The binder covers a broad surface of a Halobacillus transglycosylase, or what may be one domain of it. That surface runs from the target's N-terminus, across strands bearing hydrophobic side chains, to helices rich in arginine.

Target sequence: MKVTCDDGCKKEFNIPNLISSYINDDVERTFFRCPACGQEYDSFYTNSQAREIRTQVNKLRSKSKLSDKEERKLRLYTDNLQAIMASLREEYGAR

Starting minibinder, 77 residues: QKVFDYKKNPIRFIKLVPMFKWLFGDSGSIKNERAKRAYNFAVELLERFKNGEDFDDFDEEEFEDFFEVIEEYIKIQ

Co-folded model of the target and the binder:
């Protein structure tokens, strides 16, 4: 199934390769472009805090068993990560 | 209009799928079977949109399971 360039030229296209680049010293943007008109479509943003929290979340998820304290930590880190990424999208994104 | 209305406005849905992959893709440690299936579904779905392929062979239960997981892990603005 192709997508339609709703925010740009209205042509249909296959999803191209994603592009990741720093937009400042800290924030990294992942997005793709319409190949016909260049309209950009943001996927997500990360910053150093989000990337570090993701590392900690994945470290906990890699363990075969978690203590009750570790389960609470995993939930808190996951919620915080999602909140940070939502805030970045609100600040830097259009949607 | 819903963000996950992939049949009517697929670009607004599919652009968020890479975030789900980023959250889980580097762990190699997805222990939750429901989350693992949702991740694998997201990878396949994105590849089909890259290739312009349909997904008529996916049943509605697979989409429903995926949407439940993605809503749990992605806050939509």

The binder's first helix lays P10, I11, I14, K15 and P18 along the target's strands and loops, then brings M19, W22, L23 and F24 to its helices. The end of the binder's second helix and the following loop meet target M1, V3 and I15.

All structures here are computer models, and every effect on binding is predicted from them rather than measured. Each variant is compared with the working design, the best sequence so far.

## Variant 1: I11Q and K50E

Together, I11Q and K50E are predicted to weaken binding greatly. In the working design, I11 nestles among target V3, F13, F32 and Y41, while K50 rests against target I15. Polar glutamine probably suits that oily cluster poorly, but the variant cannot be placed reliably, so its contacts are unknown.

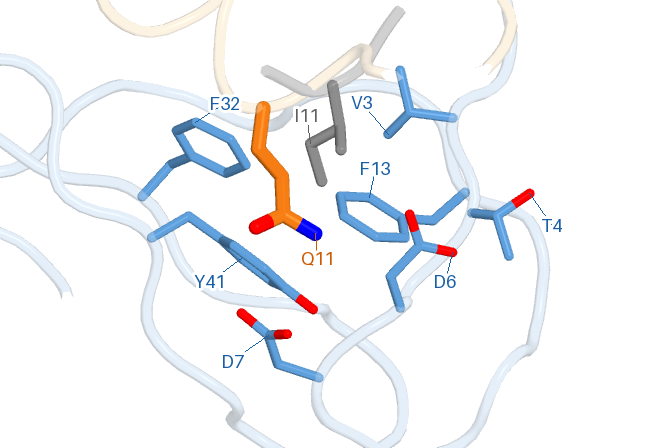
I11Q beside target V3, F13, F32 and Y41, with the old side chain in gray, the new one in orange and target residues in blue. Throughout, dashed lines are the polar contacts of just the one model drawn; the description keeps to bonds found in a majority of the models.

## Variant 2: I11L and G52E

The replacements I11L and G52E are predicted to weaken binding. Leucine keeps target V3, F32 and Y41 but misses F13. Binder position 52 trades a backbone hydrogen bond with target M1 for packing against target N14, and binder F49 loses its backbone bond to target I15. Either replacement could be responsible.

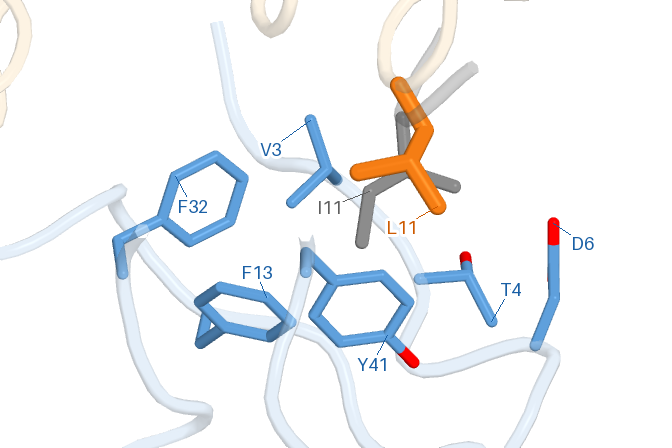
I11L among target V3, F13, F32 and Y41.

## Variant 3: P18K and K75I

Weaker binding is predicted for P18K with K75I. Binder P18 sits against target L18 and S43, whereas K75 only grazes target Q82. A long, charged lysine may not fit where compact proline did, though there is no dependable model of this complex to check.

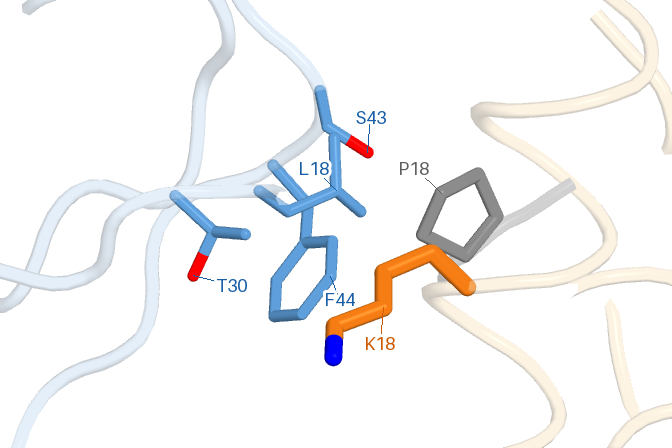
P18K near target L18, S43 and F44.

## Variant 4: I11A and N51M

Combining I11A with N51M is predicted to weaken binding. Alanine seems too short for the target's hydrophobic cluster and makes no lasting contact there. Neither does the new methionine, where asparagine had brushed target N14. Binder K15 also slips off target F32.

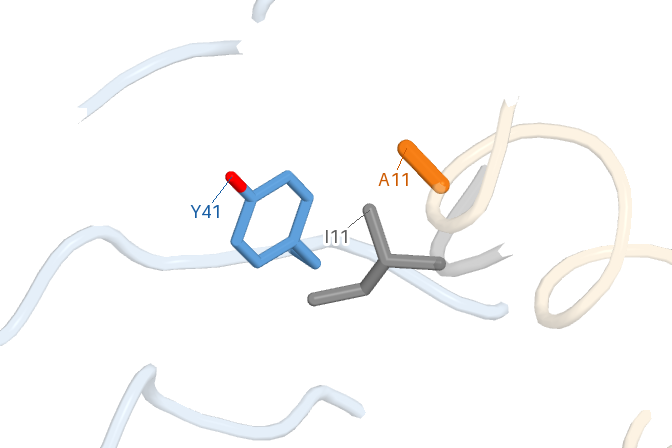
I11A near target Y41, with the old binder laid onto the new pose.

## Variant 5: L16D and G52L

With L16D and G52L, predicted binding weakens sharply. Binder L16 only skims target S43 and R89, while G52 forms a backbone hydrogen bond with target M1. Glycine may allow a loop shape that larger residues resist, but the variant's placement is too uncertain to tell.

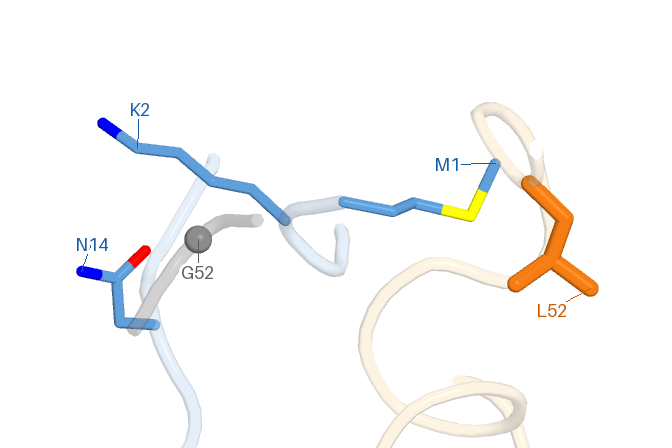
G52L near target M1, K2 and N14, with the variant laid onto the earlier design's pose.

## Variant 6: N9T and F24R

N9T and F24R leave predicted binding about the same, so neither is kept. Binder position 9 grazes target D6 either way. At position 24, packing against target R61 gives way to neighboring positive charges, while binder I11 gains contact with target D6. The contacts do not clearly explain why the likely repulsion is tolerated.

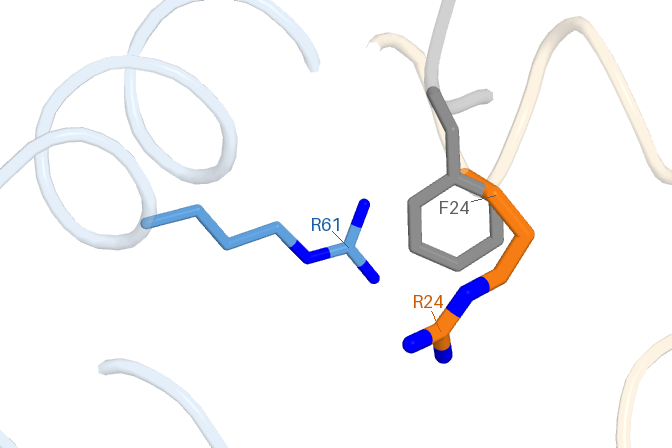
F24R beside target R61.

## Variant 7: R12M and K15R

Little change in binding is predicted for R12M with K15R, and the working design stands. Binder position 12 stays clear of the target. R15 keeps the backbone bond to target S43 and adds a hydrogen bond to target D42's backbone, but lies near the positively charged target R89. Packing lost at binder I11, L23 and K50 may offset any gain.

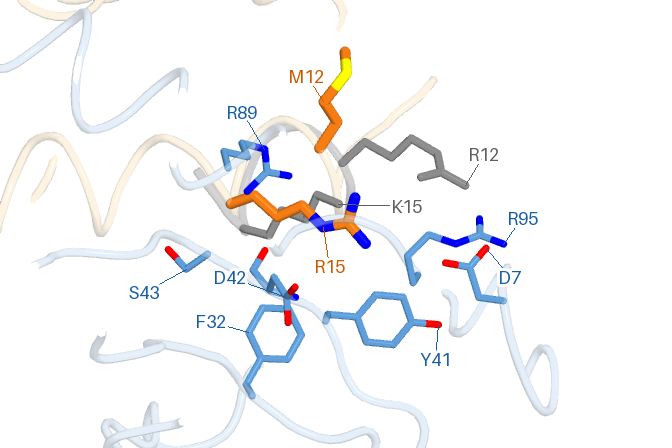
K15R and R12M with target F32, D42, S43, R89 and R95.

## Variant 8: L23Q and K50S

The pair L23Q and K50S is predicted to weaken binding. Glutamine still lies against target L81 and reaches M85, while the backbone bond to target R61 passes to binder F24. Serine loses target I15, and nearby binder F49 and G52 lose their backbone bonds to the target. The damage may therefore lie around the end of the second helix.

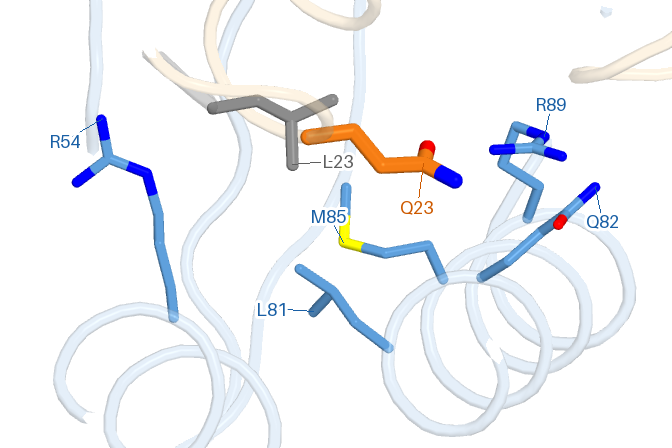
L23Q near target R54, L81 and M85.

## Variant 9: R12W and D26Y

Predicted binding holds roughly steady with R12W and D26Y, which are not carried forward. Tryptophan finds no stable partner, while tyrosine makes a new contact with target N58. Binder P18 gains target F44 as K50 loses target I15, so gains and losses may cancel.

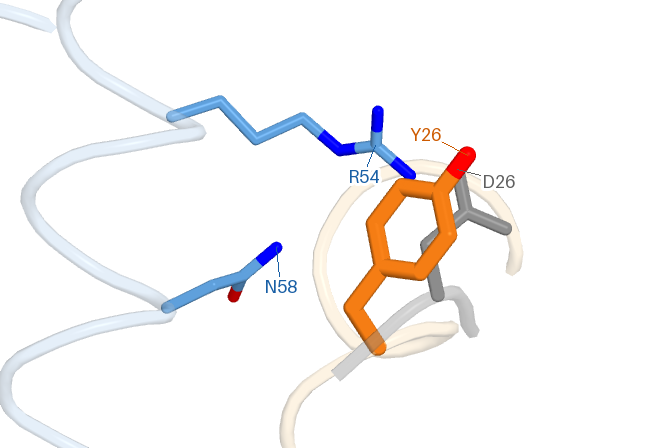
D26Y beside target R54 and N58.

## Variant 10: I11D and Y73D

Introducing I11D and Y73D is predicted to weaken binding severely. The variant has no trustworthy pose, but in the old one aspartate 11 would bury a charge among target V3, F13, F32 and Y41, a plausible penalty. Binder Y73, which had a backbone hydrogen bond with target Q82, may matter too.

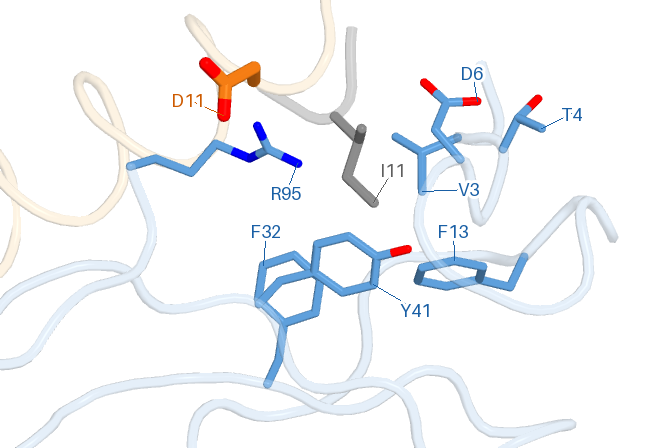
I11D among target V3, F13, F32 and Y41, with the variant laid onto the earlier design's pose.

## Variant 11: F49L and E72D

F49L with E72D is predicted to weaken binding. Phenylalanine fits against target M1, V3 and I15 and shares a backbone bond with I15, whereas leucine only brushes this patch. Binder position 72 loses just a glancing contact with target Q82, making the missing aromatic ring the likelier cause.

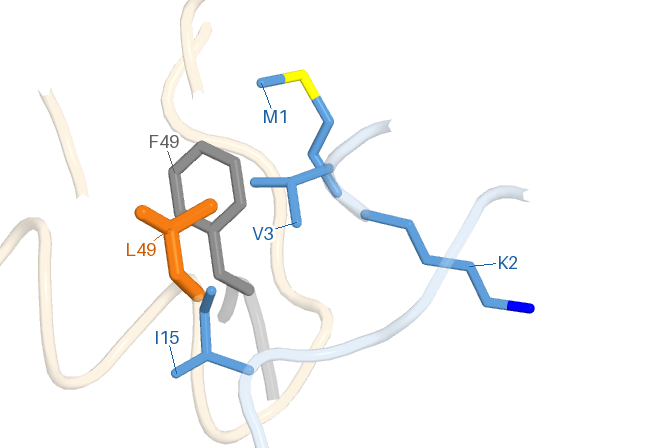
F49L beside target M1, V3 and I15.

## Variant 12: M19F and K50L

Much weaker binding is predicted for M19F with K50L. Flexible M19 lies against target F44 and M85, where a rigid ring might not fit. Replacing K50 could also disturb its contact with target I15. With no reliable placement for the variant, both ideas remain guesses.

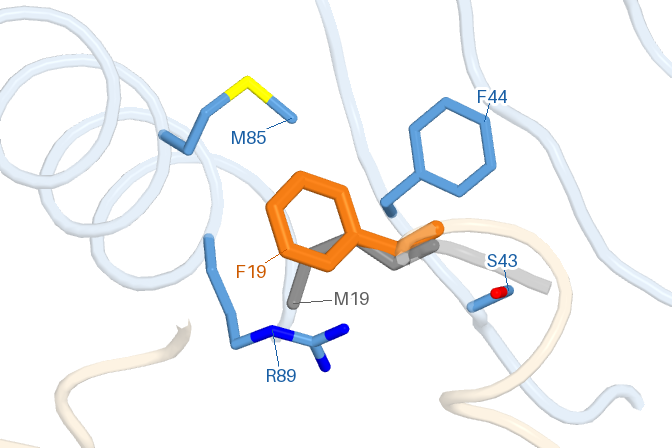
M19F near target F44, M85 and R89.

## Variant 13: M19E and S29K

Together, M19E and S29K are predicted to strengthen binding, and both enter the working design. Glutamate preserves the packing against target F44 and M85 and adds a salt bridge to target R89. Binder P18 also gains target F44. Since position 29 only skims target R61 and S62 before and after, the new charge pair is the likelier explanation.

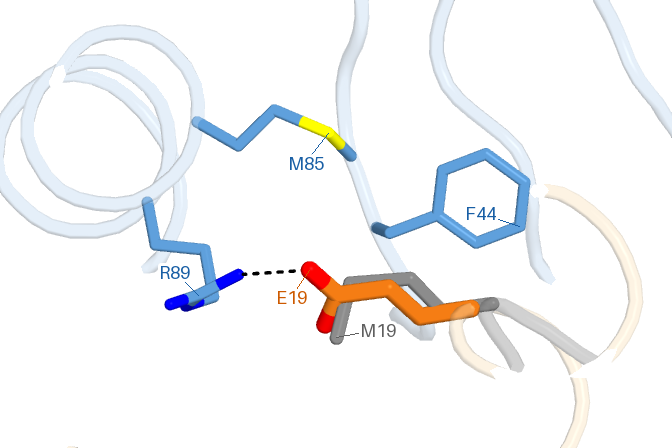
M19E near target F44, M85 and R89.

## Variant 14: E71A and I74V

Adding E71A and I74V is predicted to weaken binding. Both binder positions at most graze target Q82. Farther away, binder I11 loses target F13 and K15 loses target F32, but the contacts offer no clear explanation.

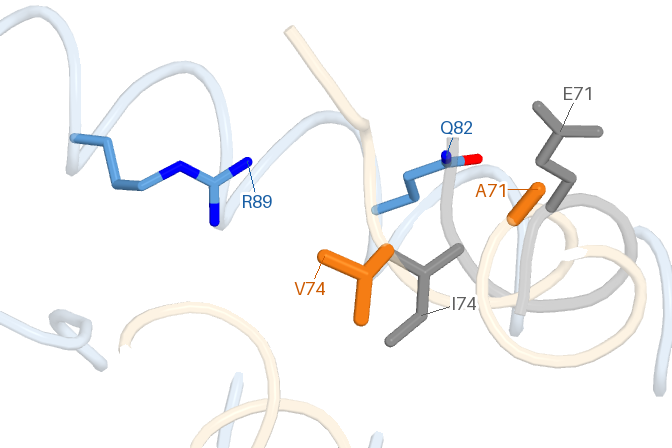
I74V and E71A with target Q82 and R89.

## Variant 15: L16Y and P18A

L16Y with P18A is predicted to strengthen binding, and both are carried forward. Leucine had no stable contact in the working design, but tyrosine rests against target R89, already the partner of binder E19. Aromatic rings often pair well with arginine's flat charged group. Alanine keeps target F44, gives up target L18 and S43, and may steady the helix better than proline. Either or both could help.

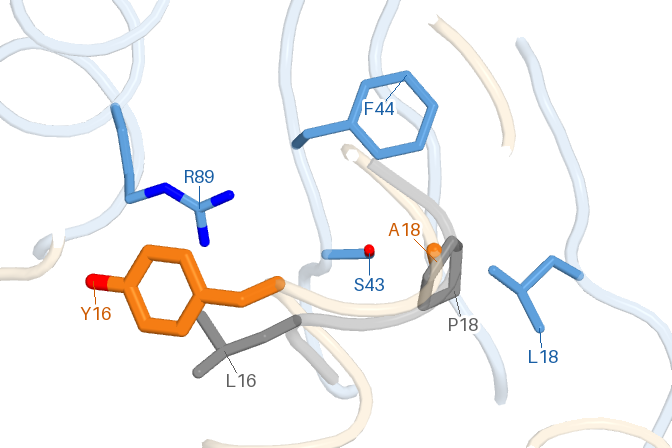
P18A and L16Y with target L18, S43, F44 and R89.

## Variant 16: P10K and F24M

P10K and F24M are predicted to weaken binding greatly. Lysine retains target M1 and V3 and adds a hydrogen bond to target K2's backbone, while methionine retains target R61. Elsewhere, however, binder Y16 loses target R89 and A18 loses target F44. Proline may help set the angle of the first helix from its start.

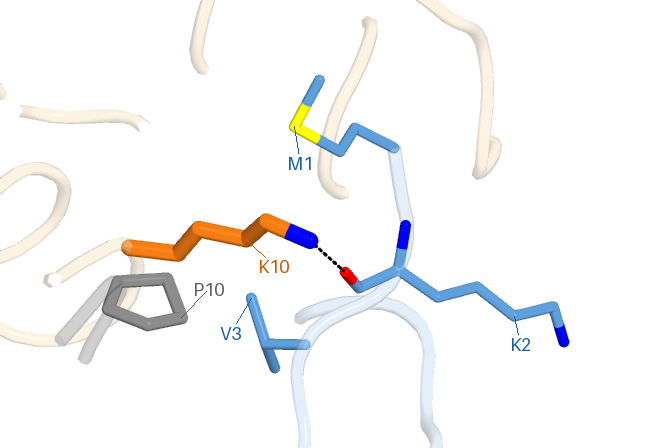
P10K beside target M1, K2 and V3.

## Variant 17: P10K and K15A

Paired with K15A, P10K is predicted to weaken binding. K10 makes the same contacts as in the previous variant. Alanine still touches target S43 but loses the backbone bond to it and the packing against target D42. The repeated decline casts suspicion on P10K, though it is never tested alone.

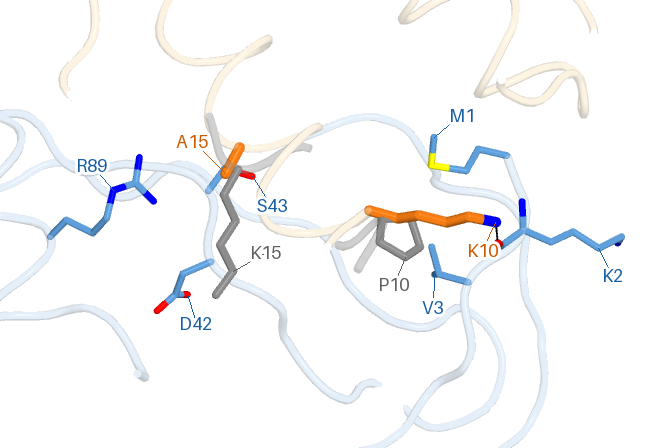
K15A and P10K with target M1, K2, V3, D42 and S43.

## Variant 18: E19D and F55I

With E19D and F55I, predicted binding weakens sharply. Aspartate keeps the salt bridge to target R89 but loses target F44 and M85, and binder Y16 comes off R89. Isoleucine still contacts target M1. This suggests that charge alone is insufficient at position 19, where glutamate's extra carbon allows packing too.

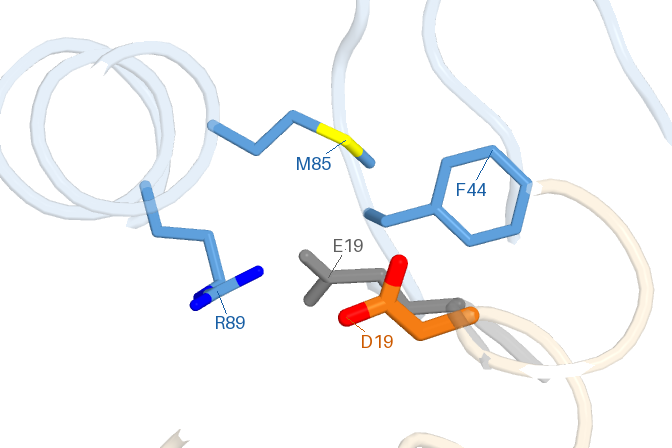
E19D near target F44, M85 and R89.

## What this target wants

The best design is variant 15, which carries L16Y, P18A, M19E and S29K and is predicted to bind far more strongly than the start.

Final sequence: QKVFDYKKNPIRFIKYVAEFKWLFGDSGKIKNERAKRAYNFAVELLERFKNGEDFDDFDEEEFEDFFEVIEEYIKIQ

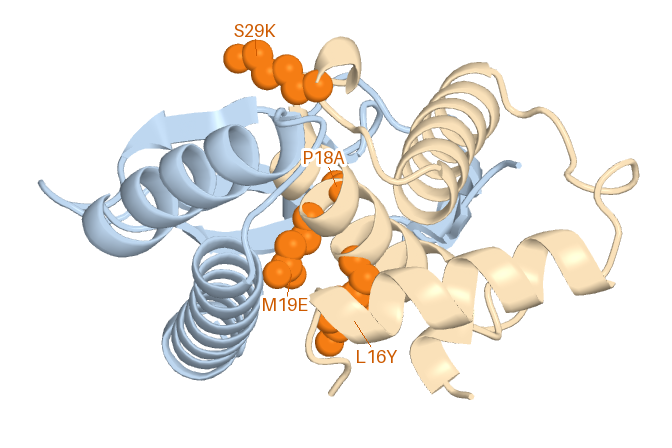
The whole final complex, with the target in pale blue, the binder in pale orange and side chains that differ from the start as orange spheres.

Because the replacements come in pairs, lessons about single positions are inferences. Near the target's N-terminus and strands, the predictions favor closely fitting hydrophobic residues: binder P10 against target M1 and V3, I11 against target V3, F32 and Y41, and aromatic F49 against target M1, V3 and I15. They also favor keeping binder K50 and G52, since every variant replacing either fares worse.

Around target F44, M85 and R89, they favor a small residue at binder position 18, tyrosine at 16, and a glutamate at 19 that supplies both packing and charge. Lysine or arginine serves at 15. Binder W22, never replaced, spans target F44, T46, R51, R54 and M85 and looks like an anchor worth keeping.

The predictions argue against polar or tiny residues at binder position 11, lysine at 10 or 18, leucine at 49, and either a bulky ring or a shorter acid at 19. They favor a binder that preserves its hydrophobic fit while engaging target R89.